User: A tyrosine on a helix of Pal, the bacterial peptidoglycan-associated lipoprotein, marks the site for this 78-residue minibinder. How do the two meet?

Pal: MTEAPRPKDLSELQDEFERQGLIGDVFFDFDKYELRADARDRLAKNAEFFNSEEGRKYTYTIEGHCDERGTNEYNIALGQRRASSALDYLTSLGVDRERFKTISYGEERPVCTESTEACWQRNRRAHFVLSGRVN

Starting binder: GEESEYARTLKEAYAIENVPLKSEKEQKKAAKKALKALKKVLDKSEGDEKKQVLKDIDLFVDFVKAFLKREKKRRAAQ

The predicted pose of the binder on its target:
């Protein structure tokens, strides 16, 4: 009478991989899309997972995000540059670019809405999403 | 409120990075199509809004130049 556990969906898998530290966000300075040293260190760890047996089972989307300062349109461009910078670095580490897509949300998807530096830093990020499965 | 046609057009323009285009010719064609869509927004704009649209288009052109340069380098490395 015991039902078999259902397969985890991509959202559940992403939460688990993030909790394990296998995938994590990278963060940016104000008005910058250049990768900081801590961002490069985080991306190296992300690349290890993406190239692993488990990580190769999926395709991913890299989301670029900004804090609220500036026009929406400017932040669309900045977010795209942030996502592209992260993907370029991952590619230099041997990650297959074809398993990834980039998108910018600009300032449209904040994780924090207060007008403080702590909140703005949380919003200036590239975020990694499991968006599909490899057959 | 509502997302402007302009913001949507910009998002679509920047999505050229995701289109599975392997040749330089196809990538340039996609970039020209995106730029044409942005120029339609420019043609409808006036005053200070037009000045901002011009700046946003300049930023997109810089993005396209960088994109095409990266793609040329990537193809040469294969």
């Amino acid at each position: 009478m015991t039902e078999a556990p259902r397969p985890k969906d991509l959202s559940e898998l992403q939460d688990e991989f993030e909790r394990q530290g296998l995938i994590g966000d990278v963060f940016f300075d104000f008005d910058k899309y250049e990768l900081r040293a801590d961002a490069r260190d985080r991306l190296a760890k992300n690349a290890e997972f993406f190239n692993s047996e488990e990580g190769r089972k999926y395709t991913y989307t890299i989301e670029g995000h900004c804090d609220e300062r500036g026009t929406n349109e400017y932040n669309i461009a900045l977010g795209q540059r942030r996502a592209s910078s992260a993907l370029d670095y991952l590619t230099s580490l041997g990650v297959d670019r074809e398993r990834f897509k980039t998108i910018s949300y600009g300032e449209e998807r904040p994780v924090c809405t207060e007008s403080t530096e702590a909140c703005w830093q949380r919003n200036r990020r590239a975020h990694f999403v499991l968006s599909g499965r490899v057959n | 409120g509502e997302e402007s046609e302009y913001a949507r057009t910009l998002k679509e323009a920047y999505a050229i990075e995701n289109v599975p285009l392997k040749s330089e010719k196809e990538q340039k064609k996609a970039a020209k199509k995106a730029l044409k869509a942005l120029k339609k927004v420019l043609d409808k704009s006036e005053g200070d809004e037009k000045k901002q649209v011009l700046k946003d288009i300049d930023l997109f052109v810089d993005f396209v130049k960088a994109f095409l340069k990266r793609e040329k380098k990537r193809r040469a490395a294969q």

Advisor: All structures and outcomes here are computed predictions, with no experimental measurement behind them. That tyrosine, Pal Y74, lies against L59 on the binder's third helix, which continues past Pal R81 to Pal D88. The binder's first helix runs from Pal E73 toward a strand carrying Pal T102. Residues not labelled Pal are the binder's.

User: The first round pairs N18I in helix 1 with K55E in helix 3. What happens?

Advisor: The variant underperforms the start by a wide margin in silico. N18 rests on Pal K101 and hydrogen-bonds to Pal T102, including its backbone, which isoleucine's side chain cannot do. K55 has no steady partner. The variant cannot be placed reliably, so blaming the lost bonds is an inference.

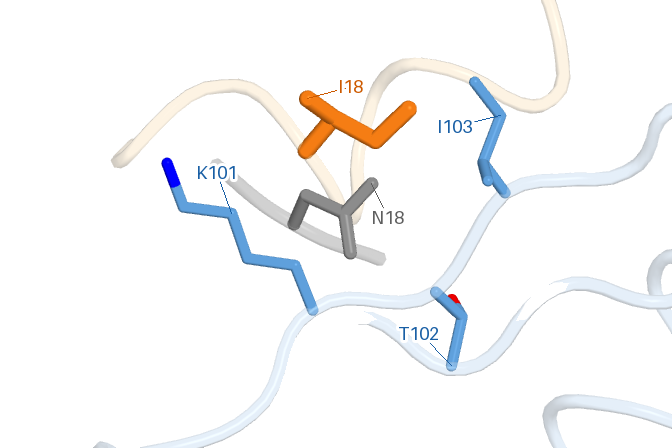
N18I beside Pal K101 and T102, with the old side chain gray, the new one orange and target residues blue. The close-ups each come from a single predicted structure, whose polar contacts are dashed; a bond that most other predictions lack is treated as absent in the text.

User: What about Y6F and N18Y, both in helix 1?

Advisor: Binding is predicted to be far weaker, with no dependable pose. Phenylalanine keeps the ring that Y6 lays on Pal E73, whereas tyrosine at 18 puts a bulky ring where a small amide meets the strand, the likelier problem.

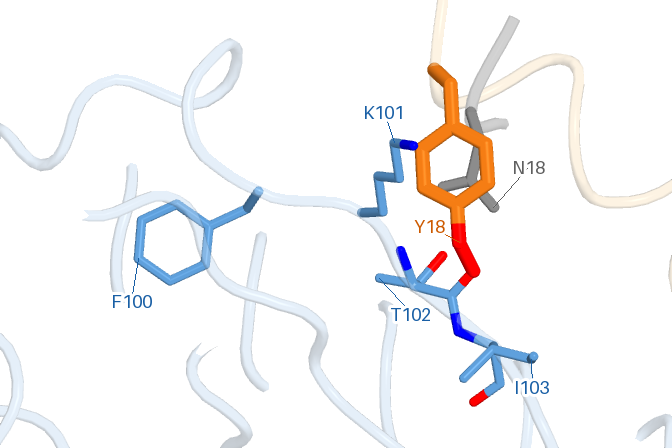
N18Y near Pal F100, K101, T102 and I103.

User: And E17R in helix 1 with F63L in helix 3?

Advisor: That pair is far inferior by the score. E17 hydrogen-bonds to Pal Q80, S84 and T102, while F63 covers Pal Q80 and R81. Arginine swaps an acceptor for a longer, positive donor, and leucine removes the flat ring. With the variant's placement uncertain, either could be responsible.

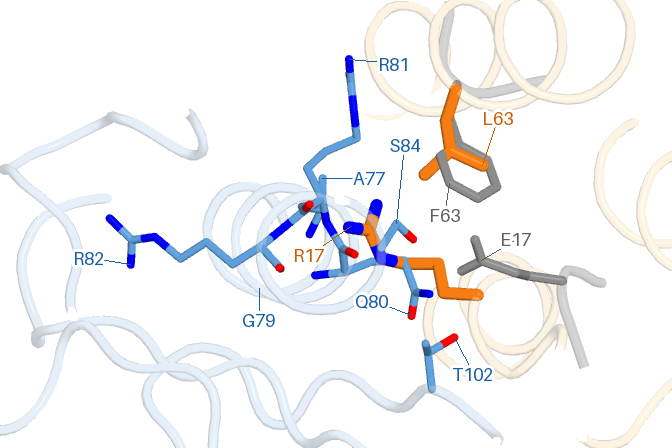
E17R and F63L laid onto the earlier pose, near Pal Q80, R81, S84 and T102.

User: How does L10K in helix 1 fare with F63V?

Advisor: It underperforms heavily in silico, and no trustworthy complex emerges. L10 leans on Pal E73. Lysine could in principle pair with that acid but offers less hydrophobic surface, and valine is probably too short to cover Pal Q80 and R81.

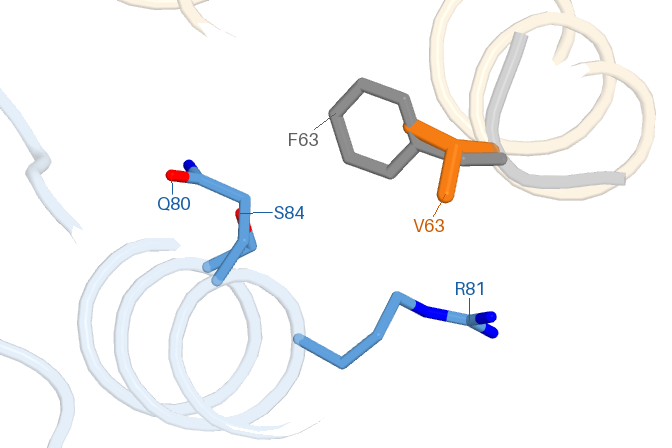
F63V laid onto the earlier pose, beside Pal Q80, R81 and S84.

User: Suppose F63V comes with the loop replacement K22I?

Advisor: Predicted binding is again far weaker, without a reliable pose. K22 has no lasting contact, so suspicion falls on losing the ring at 63, although no round isolates that change.

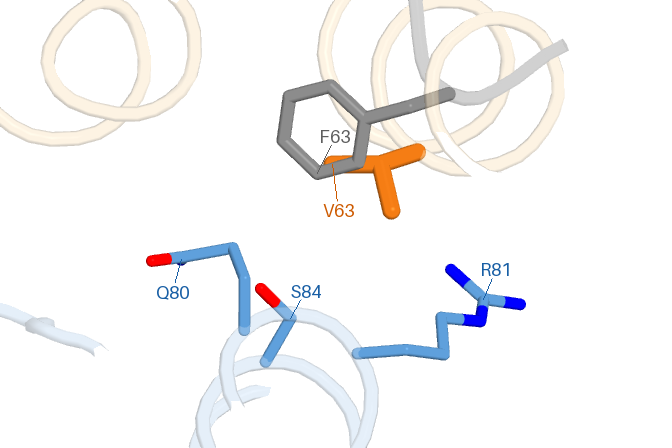
F63V facing Pal Q80, R81 and S84.

User: What do E17S and L59V do?

Advisor: They leave the design about level by the score, so the start remains the current lead. Serine keeps the hydrogen bond to Pal T102 but drops those to Pal Q80 and S84. V59 leaves Pal Y74 and makes a backbone hydrogen bond to Pal R81, which F63 stops covering. A small polar residue at 17 seems tolerable in this pairing.

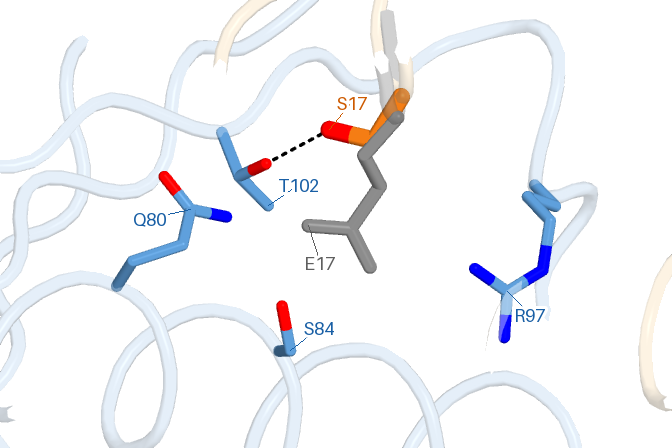
E17S among Pal Q80, S84, R97 and T102.

User: How about Y6Q with D56G in helix 3?

Advisor: This variant outperforms the start in silico and becomes the current lead. Q6 only grazes Pal E73. D56 skims Pal E73 and Y74, while G56 skims Pal Y74 and A77. Nearby, K55 gains a salt bridge to Pal D31 and contact with Pal Y74, and L59 reaches Pal Y33, though R70 loses its packing against Pal D88. Removing an acid near Pal E73 may let helix 3 settle closer, but the credit belongs to the pair.

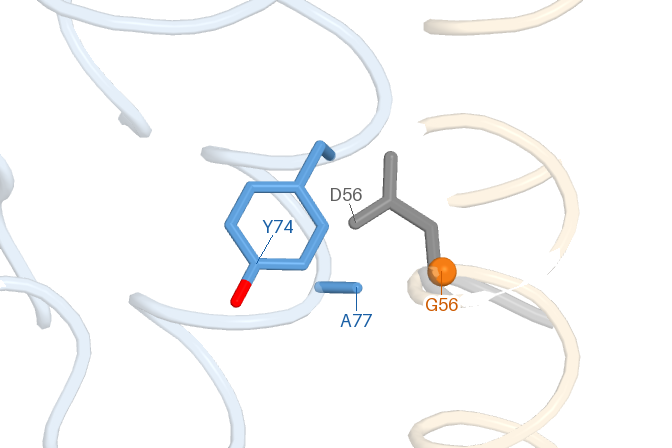
D56G near Pal Y74 and A77, with the old binder laid onto the new pose.

User: What follows from K11E and N18K in helix 1?

Advisor: The design is predicted to bind far more weakly than the current lead, and its placement is unclear. K11 lies on Pal I76 and forms a salt bridge with Pal E108, so glutamate could bring repulsion. Lysine at 18 probably overshoots the backbone of Pal T102.

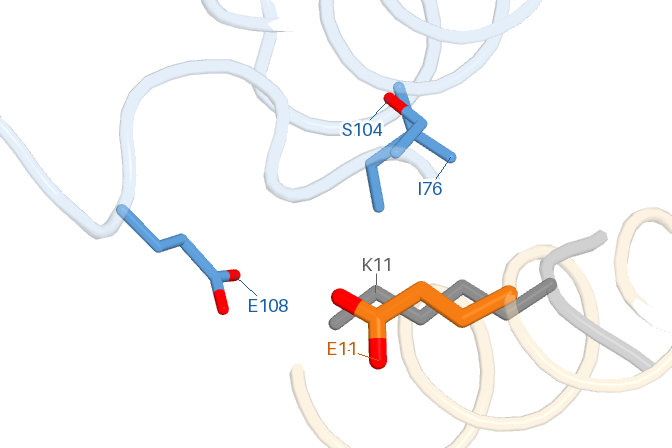
K11E beside Pal I76, S104 and E108.

User: And Y14M with N18I, on the same helix?

Advisor: By the score it is far inferior, with no credible pose. Y14 sits over Pal A77 and Q80, where flexible methionine may be a poor substitute for a ring. Losing N18's bond to the strand could also suffice.

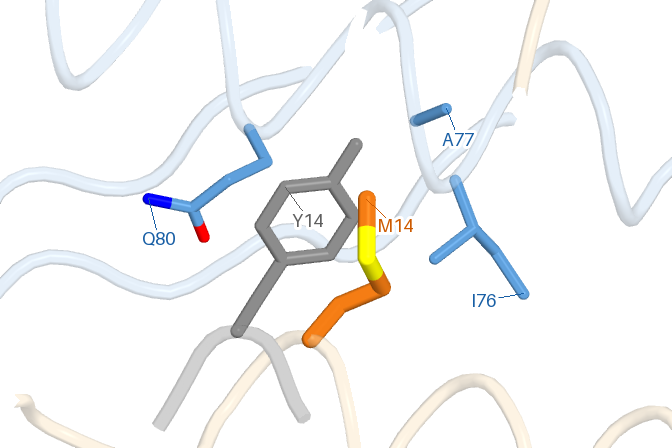
Y14M by Pal I76, A77 and Q80.

User: What about N18V with R70I in helix 3?

Advisor: It underperforms severely in silico. Neither new side chain holds a contact, so N18's link to the strand and R70's salt bridge to Pal D88 disappear. E17 also loses hydrogen bonds to Pal Q80 and S84. New packing elsewhere, including P20 against Pal R97, apparently cannot compensate.

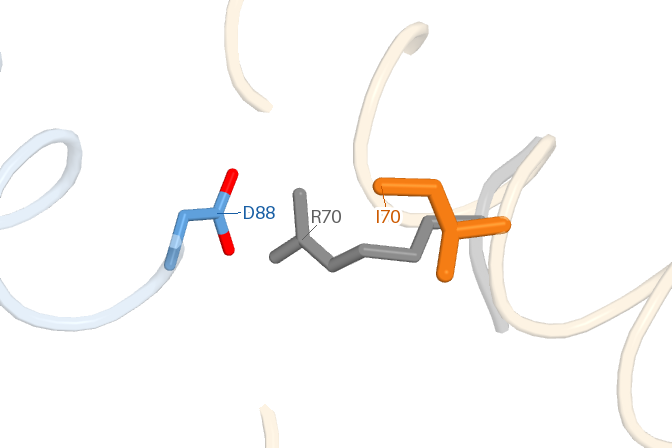
R70I near Pal D88, with the old binder laid onto the new pose.

User: How do L10Y and the loop replacement L21Y compare?

Advisor: Together they are predicted to bind more tightly, and both join the current lead. L10 touches Pal E73 and I76, whereas Y10 spans Pal E73 and A77, perhaps because a broad ring suits that helix face. Y21 finds no steady partner. E17 now nestles against Pal S84 and L87, and D62 hydrogen-bonds to Pal Y33, although salt bridges from K11 to Pal E108 and E17 to Pal R97 go.

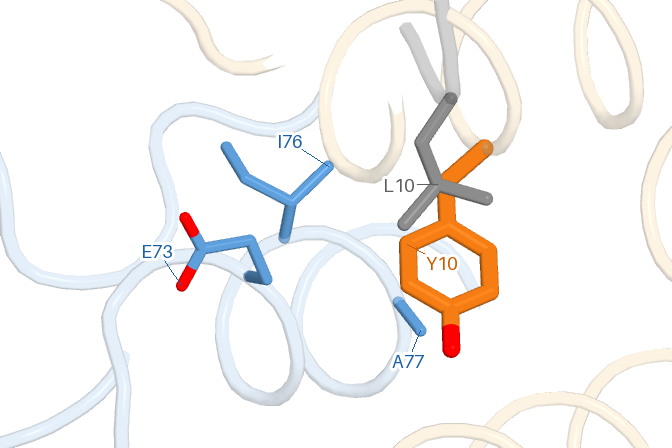
L10Y alongside Pal E73, I76 and A77.

User: Then Y10V with N18I?

Advisor: This is far inferior to the current lead by the score. V10 touches Pal I76 and A77 but leaves Pal E73, and I18 lets go of the strand. E17 loses its packing on Pal S84, L87 and T102, suggesting that this end of helix 1 loosens.

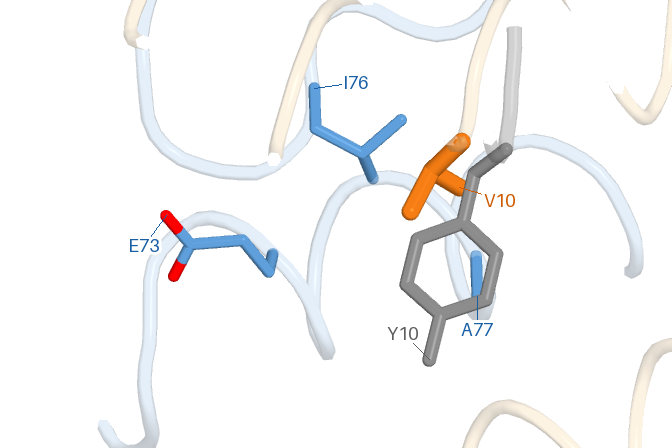
Y10V next to Pal E73, I76 and A77.

User: What of Q27I in helix 2 and Q52I in helix 3?

Advisor: Much weaker binding is predicted. Position 27 has no steady contact either way. I52 still lies against Pal T71 and Y74 but lacks glutamine's hydrogen bond to Pal T71, and D62's bond to Pal Y33 also goes, while K11 regains its salt bridge. The polar losses may matter, but hardly explain so large a drop.

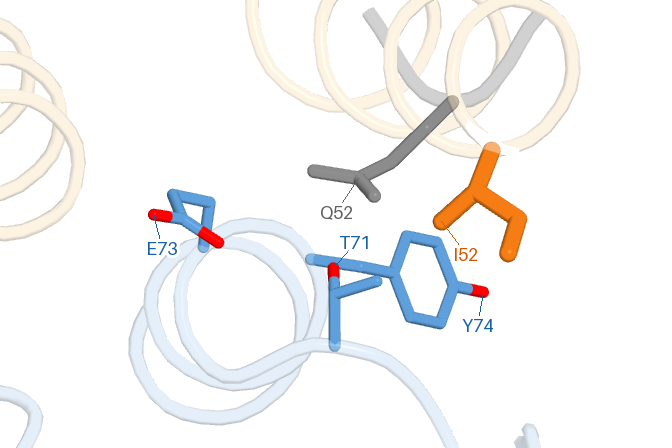
Q52I beside Pal T71, E73 and Y74.

User: And Y14F with R70L?

Advisor: The pair is superior by the score and is carried into the current lead. F14 keeps the contacts with Pal A77 and Q80, so the hydroxyl looks dispensable. L70 rests on Pal D88, giving up arginine's salt bridge and its contacts with Pal L87 and T91, but also removing a positive charge near Pal R97. That relief may help, and E17 now pairs with Pal R97 while losing its bond to Pal Q80.

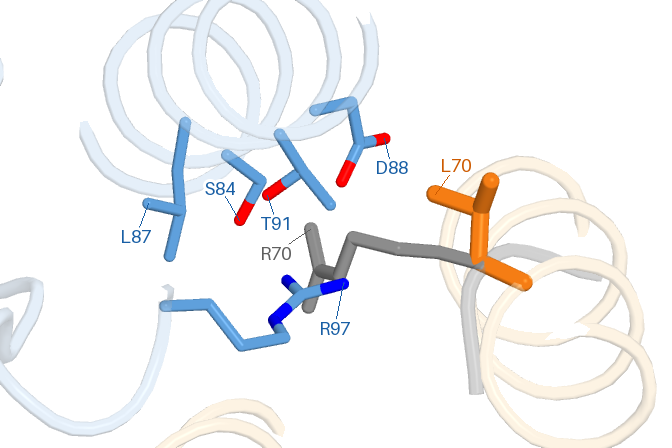
R70L among Pal L87, D88, T91 and R97.

User: What happens with N18M and Q52M?

Advisor: They underperform the current lead greatly in silico, leaving no reliable pose. Methionine might mimic Q52's packing against Pal Y74, but it cannot reproduce N18's amide bond to the backbone of Pal T102, the more plausible loss.

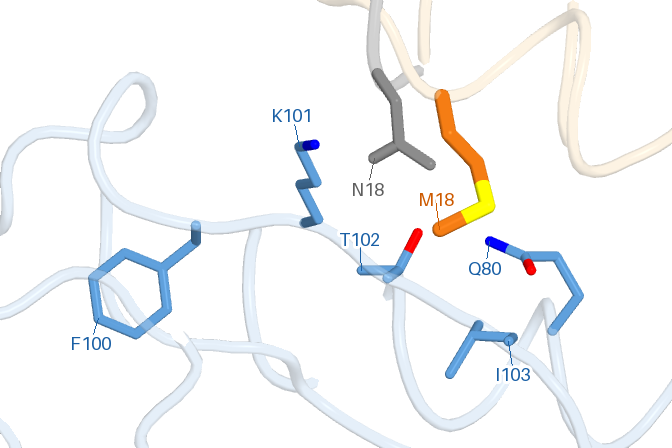
N18M near Pal Q80, K101 and T102.

User: How about G56V and A66R in helix 3?

Advisor: The variant is predicted to bind more weakly. V56 presses on Pal Y74 and A77, which glycine only brushes. A66 scarcely meets Pal R81 and D88, while R66 forms a salt bridge with the acid but approaches the like-charged arginine. D62 gains a bridge to Pal R81, yet K55 loses its own to Pal D31, and Y10 leaves Pal A77. Crowding, repulsion or both could be responsible.

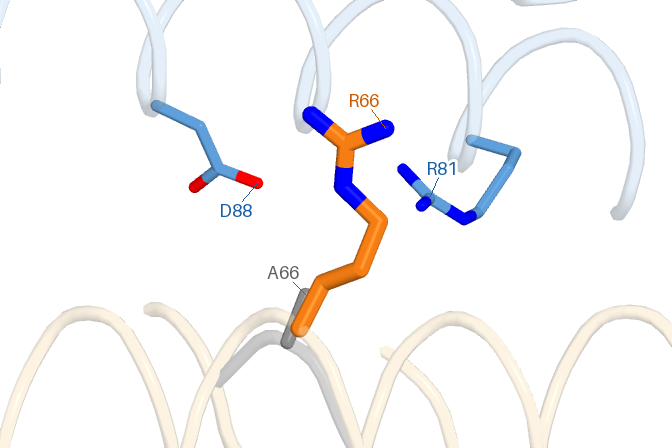
A66R with Pal R81 and D88.

User: Which design comes out best overall?

Advisor: The one carrying Y6Q, L10Y, Y14F, L21Y, D56G and R70L far outperforms the start in silico, with a confidently predicted interface.

Final binder: GEESEQARTYKEAFAIENVPYKSEKEQKKAAKKALKALKKVLDKSEGDEKKQVLKGIDLFVDFVKAFLKLEKKRRAAQ

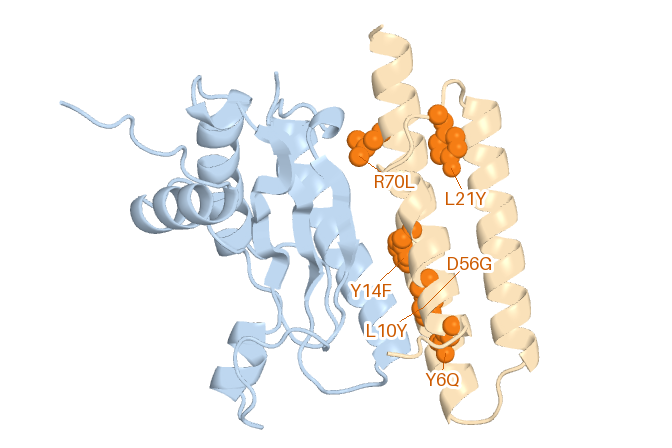
The final complex, with Pal pale blue, the binder pale orange and side chains that differ from the start as orange spheres.

User: What does Pal want from a binder?

Advisor: Replacements come in pairs, so individual preferences are inferences. On helix 1, the predictions favor aromatic rings at 10 and 14 over Pal E73, A77 and Q80, followed by polar partners for Pal T102: glutamate or possibly serine at 17, and asparagine at 18. Every variant replacing N18 is far inferior by the score.

On helix 3, they favor Q52, K55 and L59 around Pal Y74, with K55 reaching Pal D31 and D62 bonding to Pal Y33. Glycine fits at 56, phenylalanine at 63 against Pal R81 and S84, and leucine at 70 beside Pal D88. They argue against shrinking the ring at 63, adding bulk at 56, placing arginine at 17 or 66, and trading interface amides for hydrophobic side chains.